Engineer: One arginine stands out on this target: it sits where a helix of the target meets a loop, with greasy residues on either side. Here are the two chains we start from.

Target, a prophage protein that may be shown here as a single domain: MYVKGKTVVNQLNFLASEKVTSFTQTVDNTNYNVQTDDLGHKIIPAGTIYPTNDAKAIGVTYNEVDVTNGKQPVAVIQEGWVLGQRLPVAPSADAIKAMTAIHFKDIDALTAAQDGQV

Starting binder, a 91-residue minibinder: NEFYGYLAEDAAFFLKYLDRGFLSEGQRRWHIRNLRRIADELDREARREGDEEAREVLREVRAMRRLVERLEASVGSAARLRRLVREYLAQ

Engineer: The arginine is the target's Arg86. What holds it in the starting design?

Analyst: Acids on the binder's first helix. Glu9 and Asp10 each form a salt bridge with Arg86, while the binder's Tyr17 hydrogen-bonds to its backbone and lies against the target's Leu87 and Pro88. Nearby, the binder's Phe13 covers the target's Leu12 and Asn13, Phe22 fills a patch of Gln35, Ile43 and Pro45, and Trp30 rests on Gln85, Val89 and Ala90. All of this is modelled: the structures and the shifts in binding come from computation, not from the bench. Each candidate is judged against the template, the best design so far.

Engineer: The first candidate carries Glu2Tyr and Phe13Trp in helix 1, plus Gln27Thr in helix 2. How does it do?

Analyst: It is predicted to diminish binding, by a large margin, so the template stays. In the template, Phe13 packs against the target's Leu12, Asn13 and Arg86, Gln27 grazes Pro88, Val89 and Gln117, and Glu2 has no lasting contact. With the mutations, the model can't place the binder confidently, so no new contacts can be read. Tryptophan's extra bulk may crowd position 13, but three mutations came together and none can be singled out.

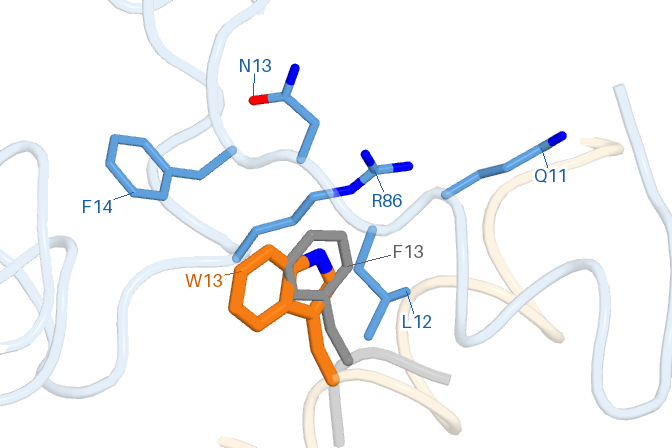
Close-up of Phe13Trp, with the old side chain in gray, the new one in orange and the target's Leu12, Asn13, Phe14 and Arg86 among the residues in blue. Dashes in these pictures mark polar contacts in a single prediction; the text follows the consensus of the predictions, so the two can differ.

Engineer: Ala63Lys, in helix 3?

Analyst: A large predicted loss; the template is unchanged. Ala63 has no steady contact with the target, and the model finds no trustworthy placement for the Lys63 version. The contacts don't explain the result.

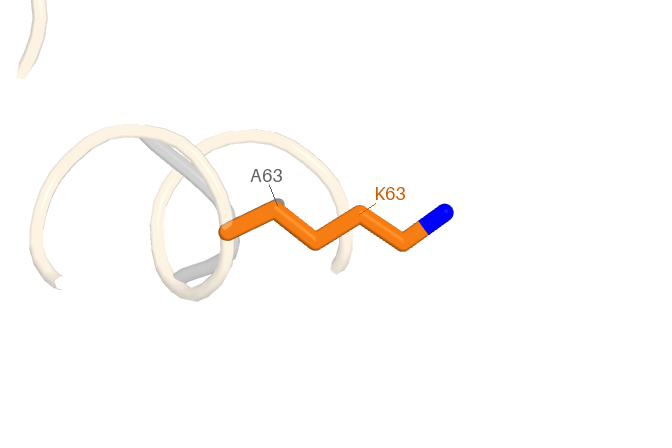
Close-up of Ala63Lys, laid onto the earlier design's pose, with no target residue near enough to be drawn.

Engineer: This candidate combines Glu9Asp and Phe13Tyr in helix 1 with Glu56Lys in helix 3. What does the model say?

Analyst: Much less likely to bind, so it is set aside. Glu9 had its salt bridge to the target's Arg86, Phe13 its packing on Leu12, Asn13 and Arg86, and Glu56 a light touch on the target's Lys4. The new pose is too uncertain to interpret. Lysine at 56 could put two positive charges near each other, though the trio doesn't show which mutation matters.

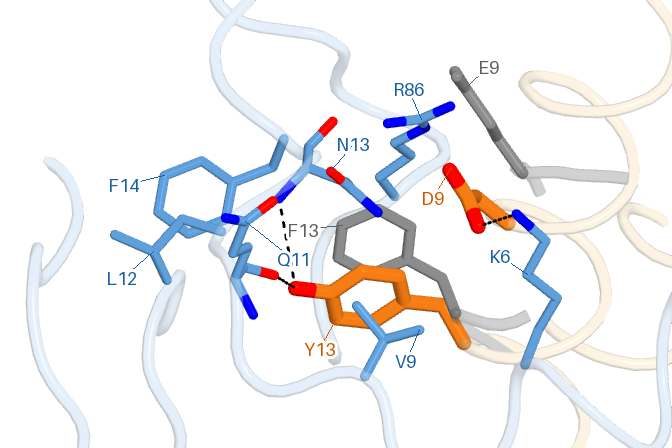
Close-up of Phe13Tyr and Glu9Asp, with the target's Val9, Leu12, Asn13 and Arg86 among the residues drawn.

Engineer: Asp19Glu, near the end of helix 1. The charge is kept and the side chain is slightly longer.

Analyst: Even so, the predicted loss is large, and the template holds. Asp19 only brushes the target's Asp38, and the Glu19 version gets no reliable pose. Nothing in the contacts accounts for so big a drop.

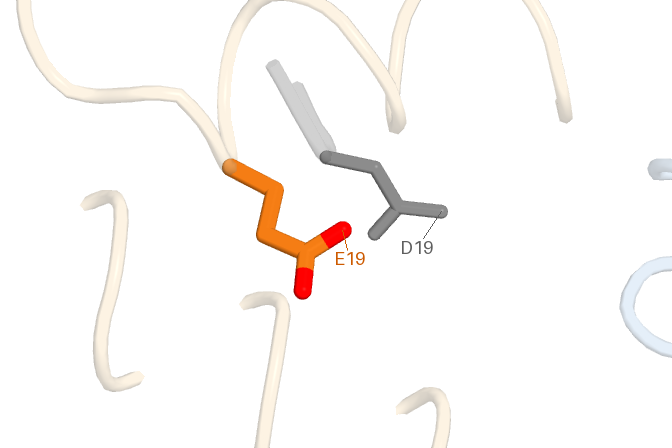
Close-up of Asp19Glu, with no target residue near enough to be drawn.

Engineer: Next, Tyr17Val in helix 1, with Arg37Ile and Glu45Ala in helix 2.

Analyst: This trio is predicted to diminish binding heavily, and the template stays. Tyr17 hydrogen-bonds to the backbone of the target's Arg86 and packs on Leu87 and Pro88; Arg37 lies on Ala109; Glu45 has no steady contact. The mutated complex has no dependable pose. Valine's side chain cannot hydrogen-bond, which may contribute, but the three changes aren't separated.

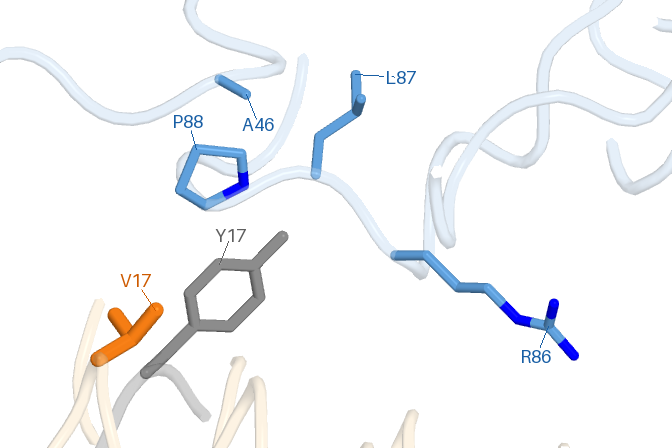
Close-up of Tyr17Val, with the target's Ala46, Arg86, Leu87 and Pro88 drawn.

Engineer: Leu23Met, in the loop after helix 1?

Analyst: A large predicted loss, and no change of template. Leu23 makes only slight contact with the target's Pro88, and the model loses its confident placement with methionine there. Both side chains are greasy, so the contacts leave the size of the loss unexplained.

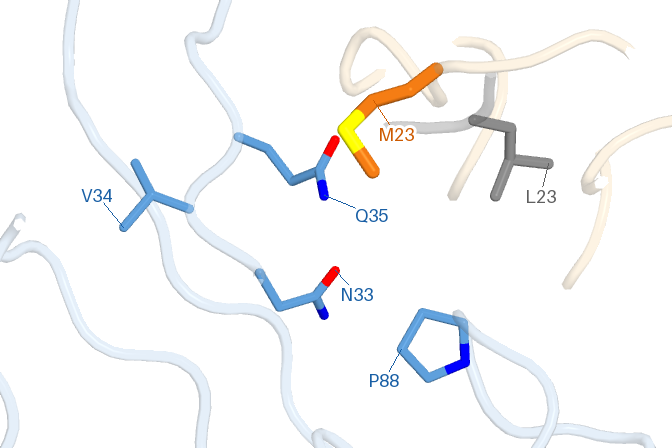
Close-up of Leu23Met, with the target's Asn33, Val34, Gln35 and Pro88 drawn.

Engineer: Lys16His, in helix 1?

Analyst: Predicted to boost binding, so His16 is carried forward in a new template. Lys16 merely skimmed the target's Leu12, whereas His16 packs against it. The binder's Phe13 also picks up the target's Phe14, and Arg37 picks up Ala113. A plausible reason is that histidine's flat ring suits a greasy leucine better than lysine's charged chain does.

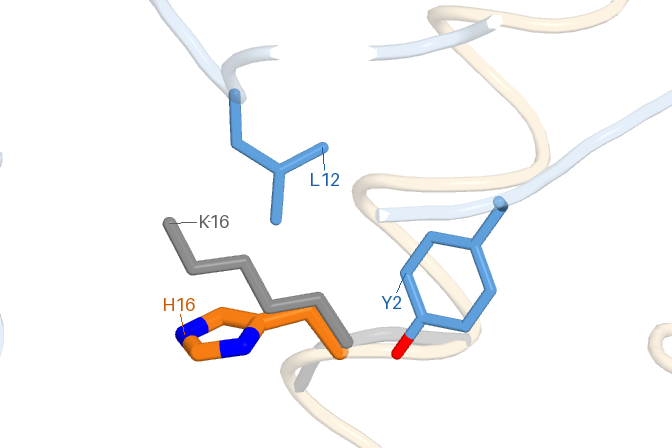
Close-up of Lys16His, with the target's Tyr2 and Leu12 drawn.

Engineer: With His16 in place, what about Gln91Met at the very end of the chain?

Analyst: Much less likely to bind, by the model, so Gln91 stays. Its backbone pairs with the backbone of the target's Gly5; in the candidate, the backbone of Met91 hydrogen-bonds to Lys4 instead, and the whole pose shifts. Tyr4 gains the target's Tyr2, but Ala8 comes off Lys4, Glu9 off Val9 and Ala12 off Tyr2. The loss may reflect that displaced first helix.

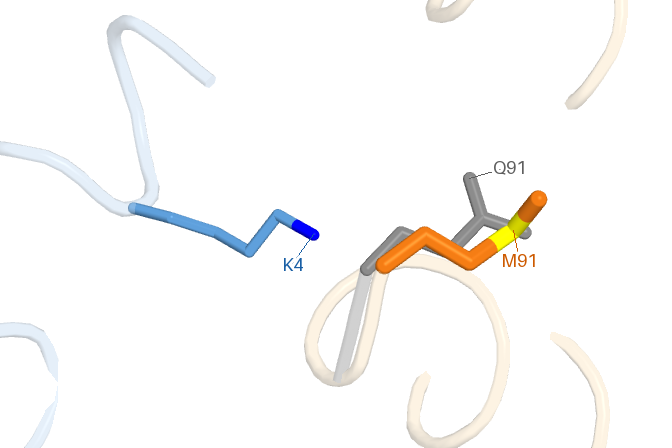
Close-up of Gln91Met, the old binder laid onto the new pose, with the target's Lys4 drawn.

Engineer: Phe13Tyr, this time by itself?

Analyst: Predicted binding is essentially level, so the template keeps Phe13. Tyr13 packs on the same target residues, Leu12, Asn13, Phe14 and Arg86, and adds hydrogen bonding to the backbone of the first three. The tyrosine keeps the aromatic ring, which may be why nothing is lost, yet the added polar contact brings no predicted gain.

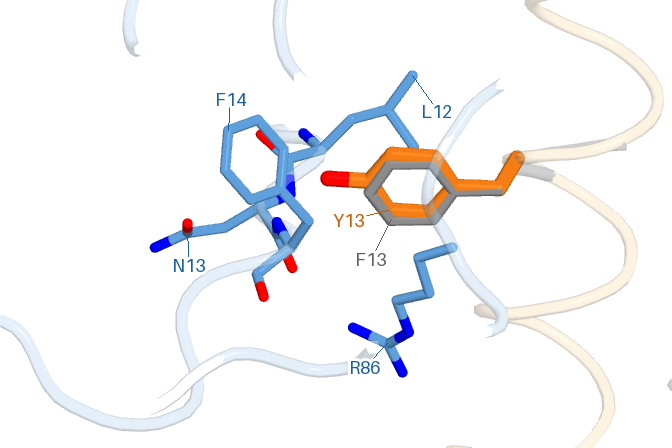
Close-up of Phe13Tyr, with the target's Leu12, Asn13, Phe14 and Arg86 drawn.

Engineer: Gly5Glu, early in helix 1?

Analyst: A predicted gain, and Glu5 joins the template beside His16. Gly5 scarcely reached the target's Thr7; Glu5 packs on it. The likely reason is size: glycine has no side chain to offer, and glutamate has a long one.

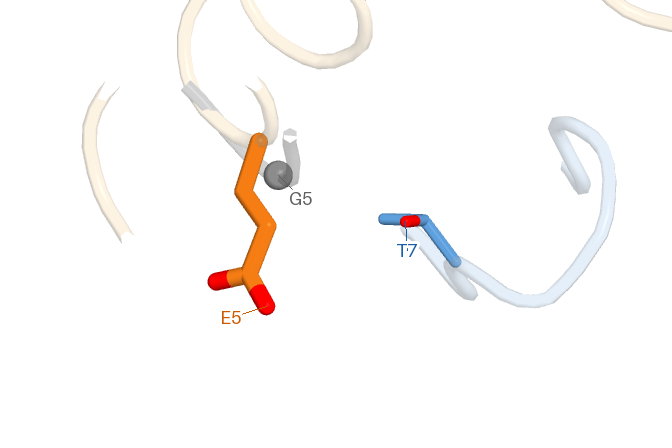
Close-up of Gly5Glu, with the target's Thr7 drawn.

Engineer: Phe22Met, in the loop after helix 1?

Analyst: It is predicted to diminish binding severely, so Phe22 remains. Oddly, Met22 packs on the same three target residues as before, Gln35, Ile43 and Pro45, and Glu9 even gains packing on Arg86. The contact list doesn't show the cause. Losing the aromatic ring is one possible reason.

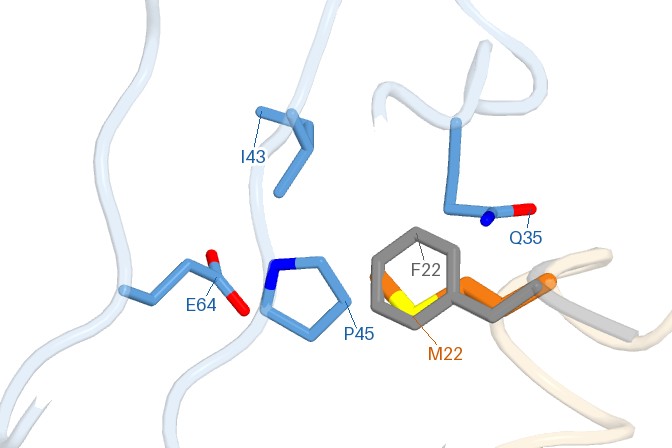
Close-up of Phe22Met, with the target's Gln35, Ile43, Pro45 and Glu64 drawn.

Engineer: Three together: Tyr6Phe and Phe13Leu in helix 1, and Asn34Pro in helix 2.

Analyst: A large predicted loss; the template is untouched. Leu13 keeps the target's Asn13 and Phe14 but gives up Leu12 and Arg86. Pro34 still packs on Gln85, without Asn34's hydrogen bond to that residue's backbone. Position 6 trades a faint touch on Arg86 for one on Gln85. The pose shifts, and Glu5 leaves Thr7. Proline tends to disturb a helix, which may matter here, but the mutations can't be told apart.

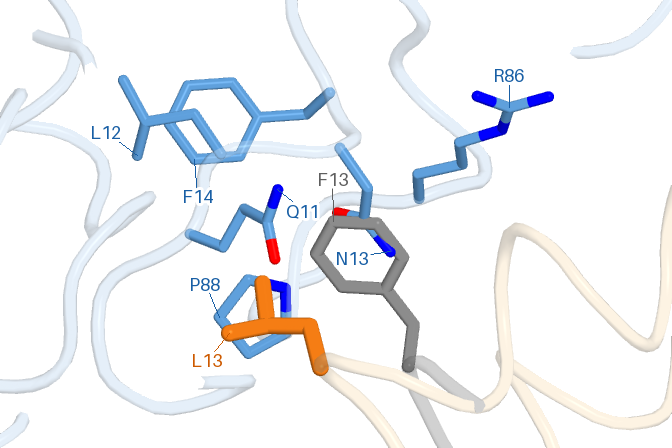
Close-up of Phe13Leu, with the target's Leu12, Asn13, Phe14 and Arg86 among the residues drawn.

Engineer: Glu9Pro, Ala12Glu and Leu15Val, all in helix 1?

Analyst: Less likely to bind, by a plain margin, so none is kept. Glu9 loses its salt bridge to the target's Arg86, with Pro9 only grazing it. Ala12 and Leu15 both packed on Tyr2; Glu12 now has just light touches from Thr7 to Leu12, and Val15 has no steady contact. The pose moves as well, and Glu60 loses its salt bridge to Lys4. The missing charge at position 9 is a reasonable suspect, not an isolated cause.

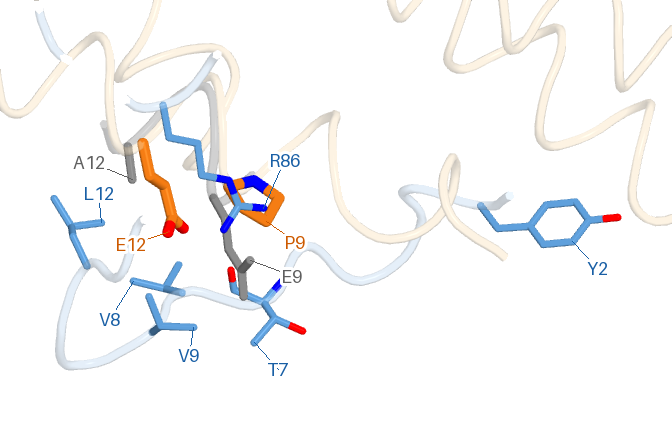
Close-up of Ala12Glu and Glu9Pro, with the target's Tyr2, Thr7, Val9 and Arg86 among the residues drawn.

Engineer: Ser24Asn in the loop, with Gln27Asn and Ile38Leu in helix 2.

Analyst: This candidate is predicted to boost binding, and all three mutations enter the template. Their own contacts hardly explain it: position 24 has none that last, position 27 still just skims the target's Pro88 and Val89, and Leu38 drops a faint touch on Gln85. Elsewhere, Tyr4 and Leu89 now pack on Lys4, and Ala12 on Val9, while Glu9 leaves Val9 and Asn34 loses its hydrogen bond to Gln85. The credit can't be divided.

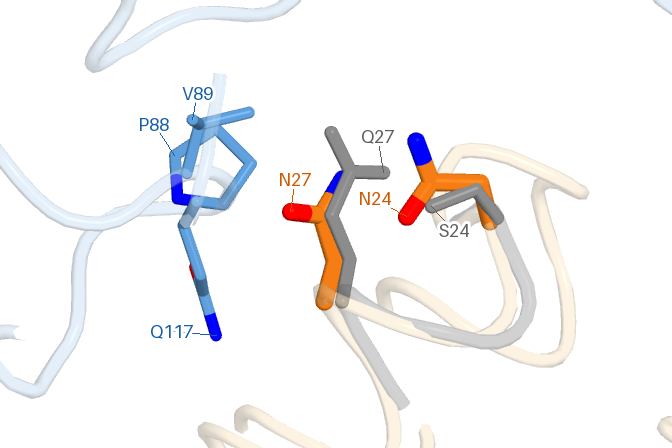
Close-up of Gln27Asn and Ser24Asn, with the target's Pro88, Val89 and Gln117 drawn.

Engineer: Asp19Glu on this newer template?

Analyst: A large predicted loss, so Asp19 stays. Asp19 lightly touches the target's Tyr2, and Glu19 has no steady contact. The pose shifts: Tyr4 and Ala8 come away from Lys4, and Glu5 from Thr7, while the binder's Phe14 gains Gln85 and Phe22 gains Pro88. The damage appears to lie in the first helix's lost contacts, though why one extra carbon would cause that is unclear.

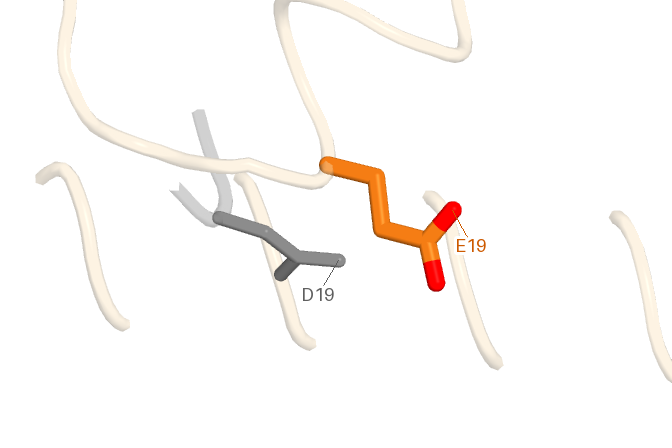
Close-up of Asp19Glu, the old binder laid onto the new pose, with no target residue near enough to be drawn.

Engineer: Asp19Glu together with Ala54Gly and Ala73Arg, both in helix 3?

Analyst: No real change in predicted binding, and the template stands. Here Glu19 hydrogen-bonds to the target's Tyr2, while positions 54 and 73 have no steady contact before or after. Glu9 gains Val9, and Tyr4 loses Lys4. The contacts don't reveal whether the two helix 3 mutations offset the loss seen with Glu19 alone.

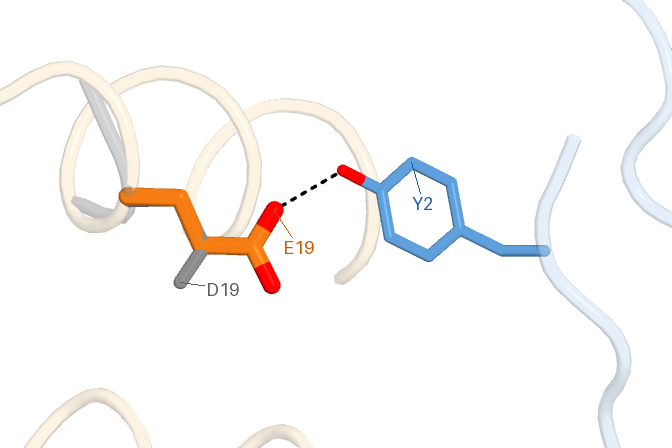
Close-up of Asp19Glu, with the target's Tyr2 drawn.

Engineer: Leu15Met, in helix 1?

Analyst: Far less likely to bind, by the model; Leu15 is retained. It packs on the target's Tyr2, whereas Met15 packs on Val3 in a shifted pose. Glu5 and Ala8 move onto Tyr2, giving up Thr7 and Lys4 respectively, and Tyr4 also leaves Lys4. Methionine's longer, more flexible chain may not fit the same space.

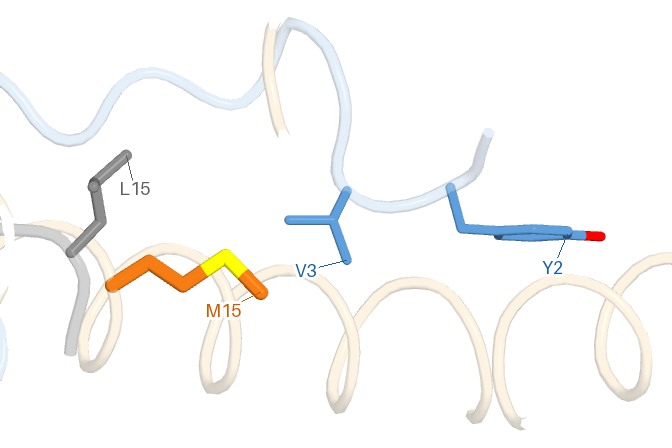
Close-up of Leu15Met, with the target's Tyr2 and Val3 drawn.

Engineer: Asp10Thr, in helix 1?

Analyst: Predicted binding is about even, so the template is kept. Asp10's salt bridge to the target's Arg86 becomes a glancing touch from Thr10. Glu5 loses Thr7 and Leu89 loses Tyr2, while Asn34 gains a hydrogen bond to Gln85. Perhaps Glu9 supplies enough negative charge for Arg86 without Asp10.

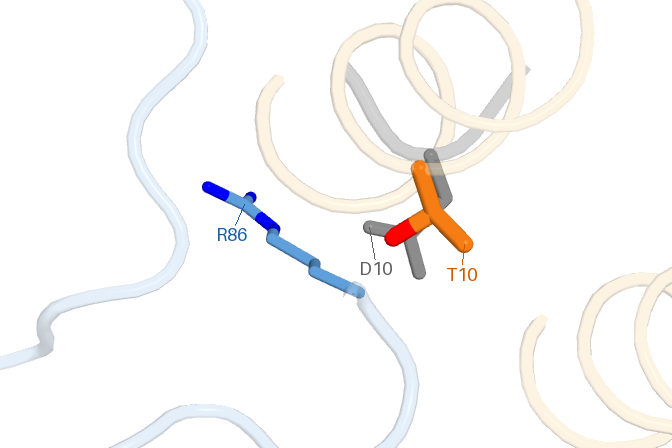
Close-up of Asp10Thr, with the target's Arg86 drawn.

Engineer: Which design is the overall best, then?

Analyst: The template with Gly5Glu, Lys16His, Ser24Asn, Gln27Asn and Ile38Leu. It shows a large predicted gain over the start, with a confidently modelled interface.

Final design: NEFYEYLAEDAAFFLHYLDRGFLNEGNRRWHIRNLRRLADELDREARREGDEEAREVLREVRAMRRLVERLEASVGSAARLRRLVREYLAQ

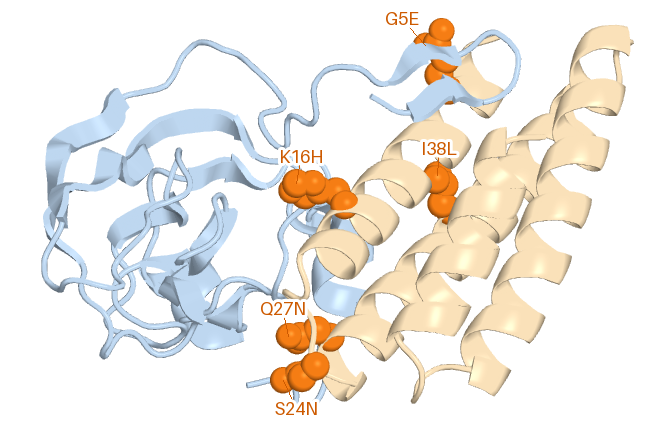
The whole final complex, with the target in pale blue, the binder in pale orange and the side chains that differ from the start as orange spheres.

Engineer: So what does this target want from a binder?

Analyst: The predictions favor a first helix with an acid facing the target's Arg86. Glu9 fills that role in the final design; its replacements lost, but only in groups, and Asp10 looks dispensable. Position 13 accepts phenylalanine or tyrosine equally, while tryptophan and leucine appeared only in losing groups. Position 17 suits a tyrosine that can both pack and hydrogen-bond, though its one replacement wasn't isolated. Glutamate at 5, reaching Thr7, and histidine at 16, against Leu12, are each favored on their own.

In the loop, the predictions favor phenylalanine at 22 and leucine at 23, and leucine at 15 in the helix before it; methionine alone cost heavily at each. Gln91 is also best kept. Trp30 and His31 line the target's 85 to 91 stretch in the final design, but neither was varied.

As for what to avoid, lysine at 63 and glutamate alone at 19 both scored badly for reasons the contacts don't show. Prolines within the helices are a sensible caution, since both came in losing groups, but neither was tested alone.